User: The target is alpha-ketoglutarate decarboxylase from Flavobacteriia.

Target sequence: MKKLVLFIFLAFSLTTFSQKTDFWDNVQFGGGFTLGFGNNQTTIGISPSAIYNFDNGFALGAGLGYLYSEINDFSTTAYSTSILSLYQTNFNVQFSGELEYYFAKQQIQGSNSFNSNFPALHLGVAYNQGRFAVGIRYDVLYDDDKSVFASPISPVVRFYF

Starting nanobody: ELQLVESGGGLVQAGGSLTVSCAASGFTISTNLMGWSRQAPGKERELVAAIDSKGETTYADTVKGRFTISRDNAKNTLYLQMNSLKPEDTAMYYCAKIGLDPNGLLFYWGQGTQVTVSG

Folding the sequences together gives this model.
């Protein structure tokens, strides 16, 4: 937990160095997060990203992801890279497209790990208020034979500074 | 529509061997992370063995060297060979499909098959 908290702190610190040019005036830093507890299970996820805002409601960006989940002595760790696009309407609805590639490792504590790699393409809709967006997304490339994820549908929370 | 049916459990003497099996339907076991869990009375469920889509295996320390997980892809069937059985191995054994969603790890399993080891 200390390393995860430190990583989050370092990610927030990086956002203060980016505002120097006309290009950078259109860039926002932020991302999403996941936190889950219960039934002997812990899930923590962070997805730092940067987006470039065009003057027509469209934004394009890139991000990284880290997800850790464990139940009892079984754990999954996943890293991801992503390209994302957002479209912000003038009535507090945000549409999204996220192309992601996952690198996942799963193991019983103290034993060898399994590795799995797979793509995802999430299309989403969210309610946007201020710096936050909350909604759902659907993975149109979902393959239940390759994905470590149990469902193509997932919630999304985004925050940009 | 996803279904896992365990069978092959029974009563066995300490030091003996037993194989349990799991017939899967509604999905392909060879492309999924599959495992065997067990639950003894009054204890939490414990994942004892797993096999991934590449055929790589892992085991809990309590069964390492005694248990072997395997599969028959043509029959879509998962196996657990249990050797050198101890009374402590007495449990209901569940076949599991293991997945992750954004809310955490999900285990799908069947009704289980009872293995009883008499001392």
């Amino acid at each position: 937990m200390k390393k995860l908290v430190l990583f989050i702190f370092l990610a927030f610190s990086l956002t203060t160095f980016s505002q120097k040019t006309d290009f950078w005036d259109n860039v926002q830093f932020g991302g999403g997060f996941t936190l889950g507890f219960g039934n002997n299970q812990t899930t923590i996820g962070i997805s730092p990203s940067a987006i470039y805002n065009f003057d027509n409601g469209f934004a394009l960006g890139a991000g990284l992801g880290y997800l850790y989940s464990e139940i009892n002595d079984f754990s999954t760790t996943a890293y991801s890279t992503s390209i994302l696009s957002l479209y912000q309407t003038n009535f507090n609805v945000q549409f999204s497209g996220e192309l992601e590639y996952y690198f996942a490792k799963q193991q019983i504590q103290g034993s060898n790990s399994f590795n799995s790699n797979f793509p995802a393409l999430h299309l989403g809709v969210a309610y946007n208020q201020g710096r936050f967006a909350v909604g759902i997304r659907y993975d149109v490339l979902y393959d239940d034979d390759k994905s470590v994820f149990a469902s193509p549908i997932s919630p999304v929370v985004r925050f940009y500074f | 529509e996803l279904q896992l049916v365990e069978s092959g459990g029974g009563l066995v003497q300490a030091g003996g061997s037993l194989t349990v099996s799991c017939a899967a339907s509604g999905f392909t076991i060879s492309t999924n992370l599959m495992g065997w869990s067990r639950q003894a009375p009054g204890k939490e469920r414990e994942l004892v063995a797993a096999i991934d889509s590449k055929g790589e295996t892992t085991y809990a320390d309590t069964v390492k060297g005694r248990f072997t997980i395997s599969r028959d892809n043509a029959k879509n069937t998962l196996y657990l060979q249990m050797n050198s059985l101890k009374p402590e191995d007495t449990a209901m054994y569940y076949c599991a499909k293991i997945g992750l969603d954004p809310n955490g790890l999900l285990f799908y399993w069947g009704q289980g098959t009872q293995v009883t080891v008499s001392g």

Advisor: Every structure and binding outcome here is predicted from a modeled interface, not measured.

User: Numbering each chain sequentially, which way does affinity move with L100Y in the binder's CDR3?

Advisor: The starting binder cannot be placed reliably on the target, so its contacts, including L100's, are unknown. Predicted affinity moves downward. The variant's placement is also uncertain, leaving the drop unexplained.

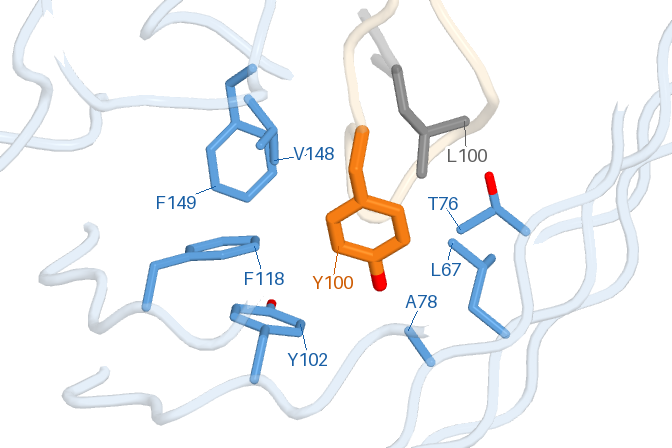
L100Y is shown with the old side chain gray, the new one orange, and target residues including L67, T76 and F149 blue. These views use one predicted model apiece and draw its polar contacts as dashes; the discussion ignores those that don't recur across predictions.

User: Evaluate G104T in CDR3: better binder, worse, or equivalent?

Advisor: G104 has no known partners. The prediction is a worse binder, still without a dependable pose. The loop may need glycine's flexibility.

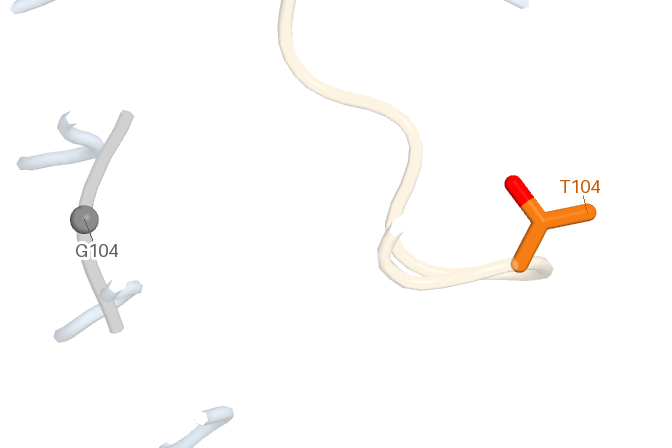
G104T is shown with the old binder laid onto the new pose and no target residue close enough to draw.

User: Quick check on L33Y in CDR1: gain, loss, or wash?

Advisor: L33's contacts are unknown. This is a predicted loss, with no trustworthy tyrosine contacts to explain it.

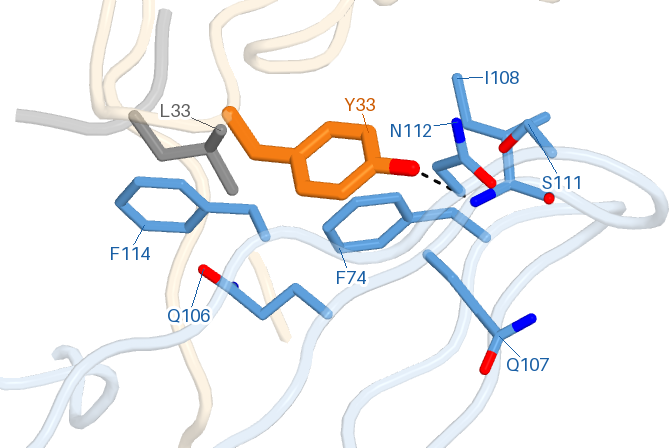
L33Y is shown with target residues including F74, Q106 and F114.

User: Is the binder weaker or stronger with G104I?

Advisor: Replacing the same unplaced glycine, it is predicted to be weaker. The pose stays unresolved, but isoleucine and threonine both branch near the backbone and may restrict the loop similarly.

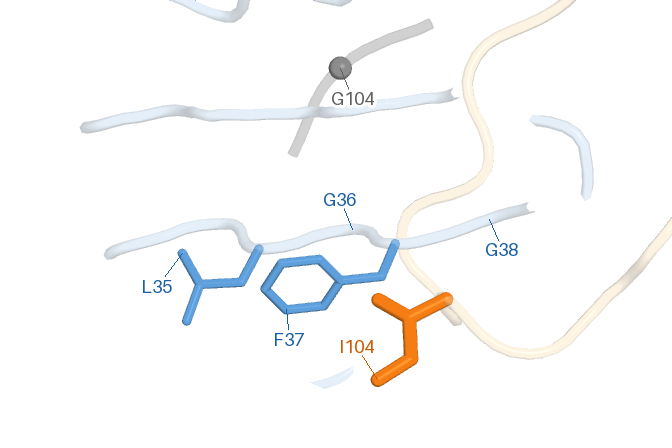
G104I is shown with target L35, G36, F37 and G38, the old binder laid onto the new pose.

User: Do N32S, T58R and D101R, one in each CDR, make the binder stickier?

Advisor: None of the original residues has established contacts. The design is predicted to be less sticky. Its pose is uncertain, and no single substitution can be blamed.

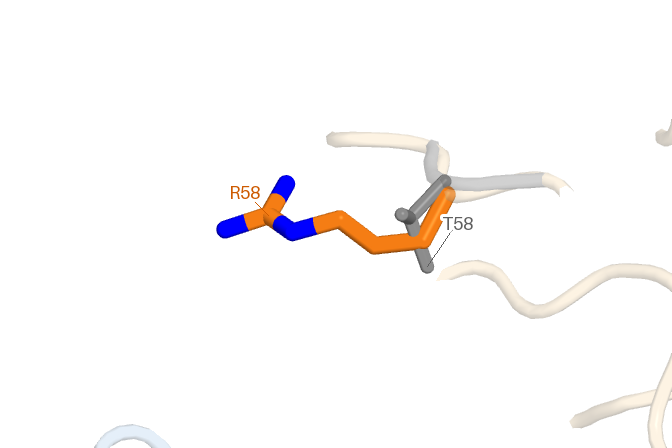
T58R is shown with the old binder overlaid on the new pose and no target residue within drawing range.

User: Where does affinity go with A50W and E56W in CDR2, plus G104H?

Advisor: The old contacts are unknown here too. Computed affinity goes down, with no reliable placement. Three larger rings may be hard to accommodate, though their effects cannot be separated.

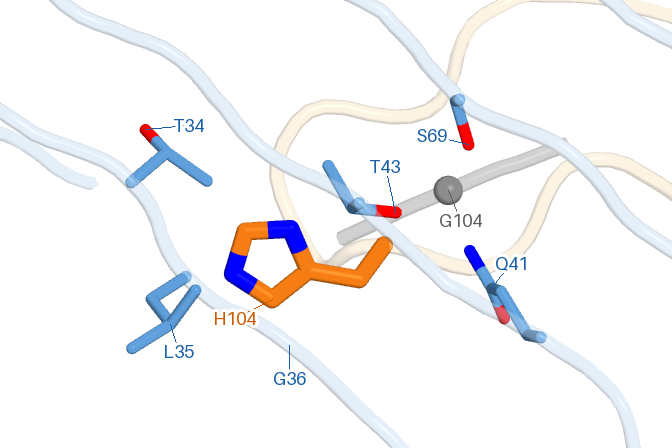
G104H is shown with target residues including T34, Q41 and T43.

User: Is L100E better, worse, or equivalent?

Advisor: L100's partners remain undefined. Binding is predicted to be worse, and glutamate's contacts are unresolved. Since tyrosine also loses, this position may prefer a nonpolar side chain of leucine's size.

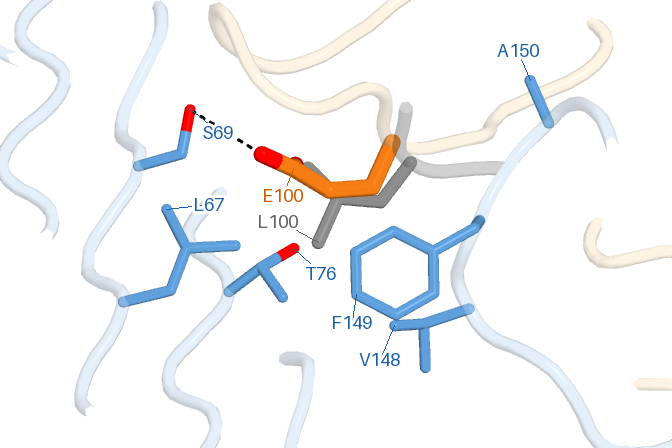
L100E is shown with target residues including L67, V148 and F149.

User: I98P in CDR3: gain, loss, or wash?

Advisor: What I98 touches is unclear. The modeled result is a loss, again without a settled pose. Proline might distort the base of the loop.

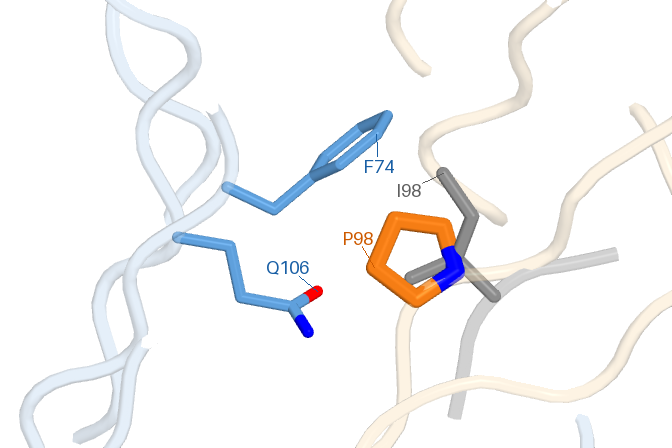
I98P is shown with target F74 and Q106.

User: Weaker or stronger with I98W?

Advisor: Starting from that same isoleucine, predicted binding is weaker. No dependable contacts emerge, but both replacements may fit less well than isoleucine's compact, branched shape.

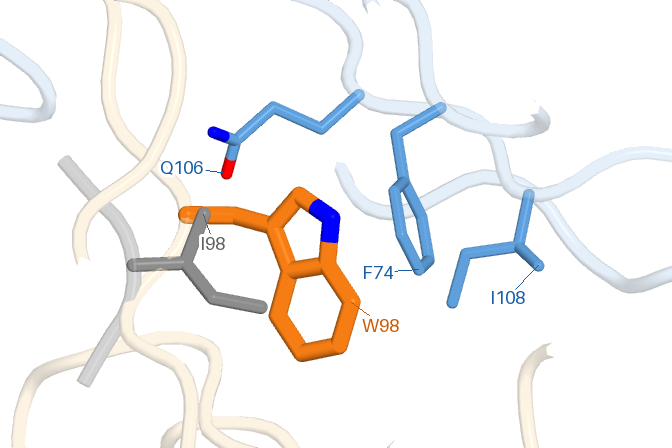
I98W is shown with target F74, Q106 and I108.

User: Does F107W in CDR3 make it stickier?

Advisor: F107 has no assigned partners. The binder is expected to be less sticky. Its placement remains doubtful, so crowding by the larger ring is only a guess.

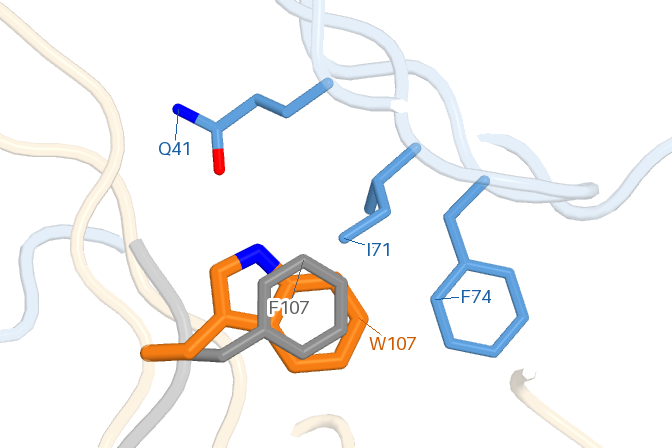
F107W is shown with target Q41, I71 and F74, the old binder laid onto the new pose.

User: Which way does affinity move with N32H in CDR1?

Advisor: N32's contacts are undetermined. Predicted affinity stays about level. H32 only grazes target D144, probably too lightly to matter.

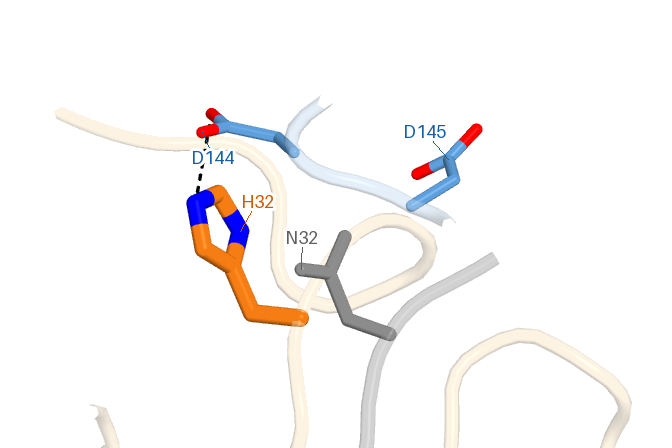
N32H is shown with target D144 and D145.

User: Evaluate L33F: better, worse, or equivalent?

Advisor: L33 is still unplaced. Predicted binding is roughly equivalent, with the pose unresolved. Since tyrosine loses here, its hydroxyl may be more troublesome than its ring.

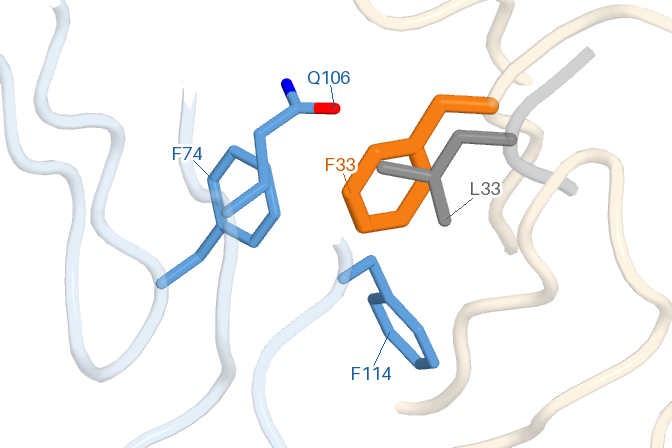
L33F is shown with target F74, Q106 and F114.

User: L33N, T57I and L100P, across the three CDRs: gain, loss, or wash?

Advisor: The original contacts are unknown. Together they give a predicted loss, with no clear pose. Removing two leucines may cost nonpolar packing. The starting sequence remains the running best.

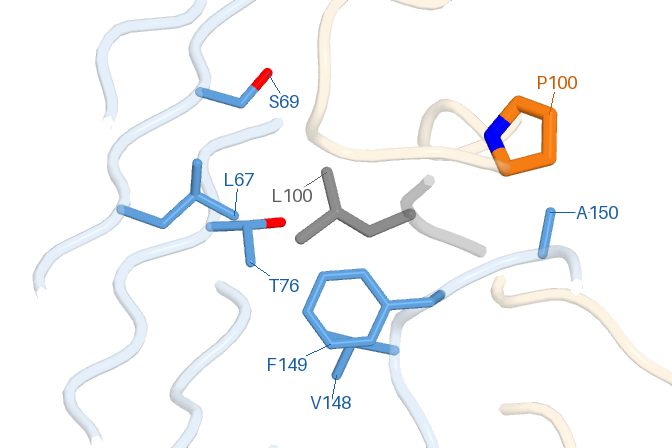
L100P is shown with target residues including L67, V148 and F149.

User: Weaker or stronger with T58Q in CDR2?

Advisor: T58 has no established partners. Predicted binding is far stronger, and this becomes the running best. The binder now has a credible pose, with Q58 hydrogen-bonding to the backbone of target Q106, I108 and N112 and resting against Q107, I108 and S111 through F114. Glutamine reaches farther than threonine, and its amide both donates and accepts hydrogen bonds, which likely lets it anchor this stretch of strand and loop.

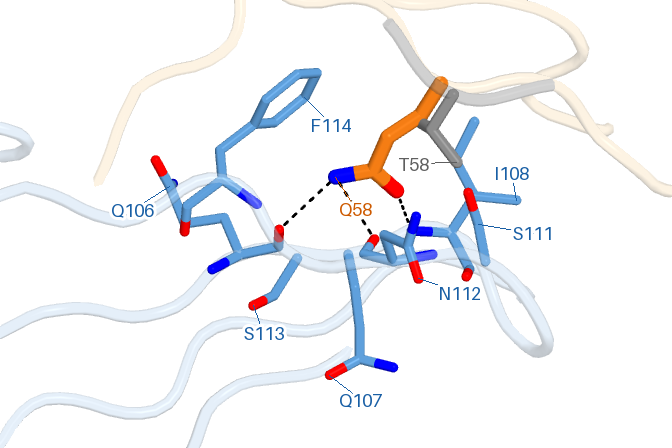
T58Q is shown with target residues including Q106, I108, N112 and F114.

User: Does adding P102S in CDR3 make the running best stickier?

Advisor: P102 lies against target S154 and P155. The prediction is yes, stickier, so P102S is carried forward with T58Q. S102 keeps only the packing against P155, so contacts do not explain the gain. Releasing proline's constraint may let the loop settle better.

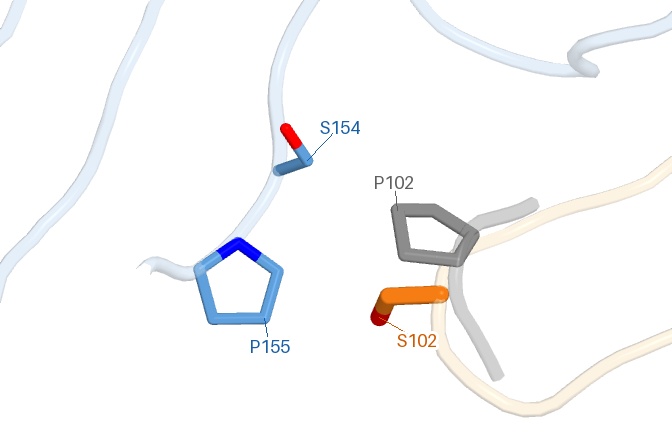
P102S is shown with target S154 and P155.

User: Where does affinity move with D52N and T57Y in CDR2, plus D101T in CDR3?

Advisor: D52 sits against target F114, T57 just brushes it, and D101 has no persistent contact. Predicted affinity moves upward, and all three join the running best. N52 and Y57 meet F114 much as before, while T101 lightly touches target L67 and A150. Shedding two negative charges may help at a site containing target D144 and D145, but no substitution is tested alone.

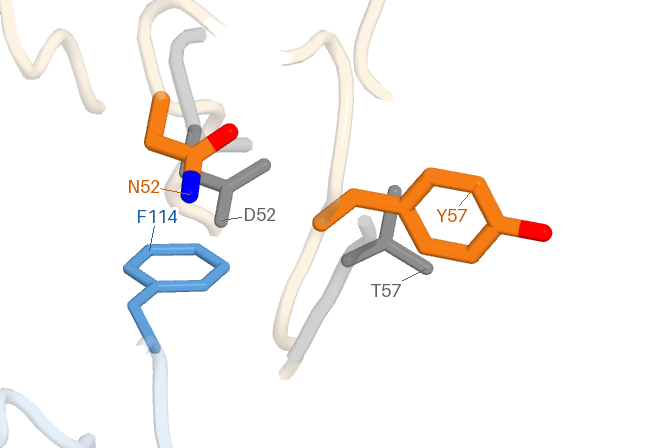
D52N and T57Y are shown with target F114.

User: Evaluate N52F and Y59A in CDR2, with G99S in CDR3: better, worse, or equivalent?

Advisor: N52 rests on target F114, Y59 skims target I108 and S111, and G99 grazes target V148 and A150. The prediction is a far worse binder, so none is kept.

F52 packs against target Q106 and F114, A59's backbone hydrogen-bonds to S111, and S99 brushes only A150. Elsewhere, binder L33 and A50 lose their packing against F114, and binder L47 loses its backbone hydrogen bond to target D73. The new ring may displace its neighbors around F114, although either other substitution could contribute.

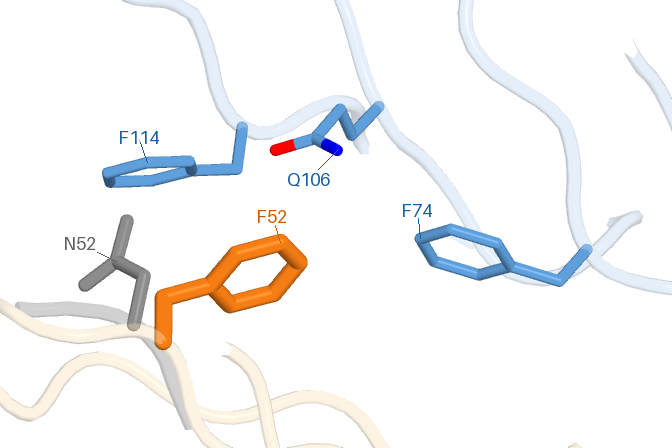
N52F is shown with target F74, Q106 and F114.

User: Which design is best overall?

Advisor: The one carrying D52N, T57Y, T58Q, D101T and P102S. It is predicted to bind far better than the start, with moderate confidence in its interface.

Its sequence: ELQLVESGGGLVQAGGSLTVSCAASGFTISTNLMGWSRQAPGKERELVAAINSKGEYQYADTVKGRFTISRDNAKNTLYLQMNSLKPEDTAMYYCAKIGLTSNGLLFYWGQGTQVTVSG

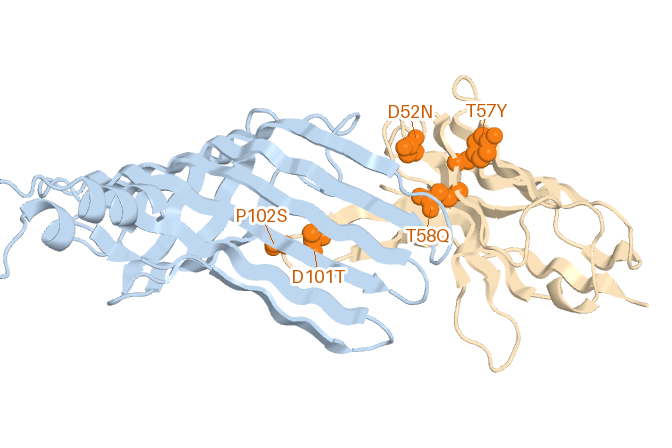
The final complex is shown with the target pale blue, the binder pale orange, and side chains that differ from the start as orange spheres.

User: What does this target want from a binder?

Advisor: The predictions favor glutamine at binder position 58, hydrogen-bonding to the target's backbone, and packing around two target phenylalanines. Binder L33, A50, N52 and E56 surround F114, while L33, L47, I98, L105 and F107 meet F74.

In CDR3, they favor leucine at 100, which packs against target L67, T76, V148 and F149 and pairs backbone to backbone with V148 and A150. Binder L105 also covers target S69 through I71. Serine is preferred over proline at 102, and in the final model its backbone hydrogen-bonds to target T34. Neutral residues at 52 and 101 are favored as a set with Y57.

The predictions argue against threonine or isoleucine at 104, tyrosine at 33, tyrosine or glutamate at 100, proline at 98, and tryptophan at 98 or 107, though those comparisons lack reliable poses. They also disfavor combinations that disrupt the shared packing around target F114.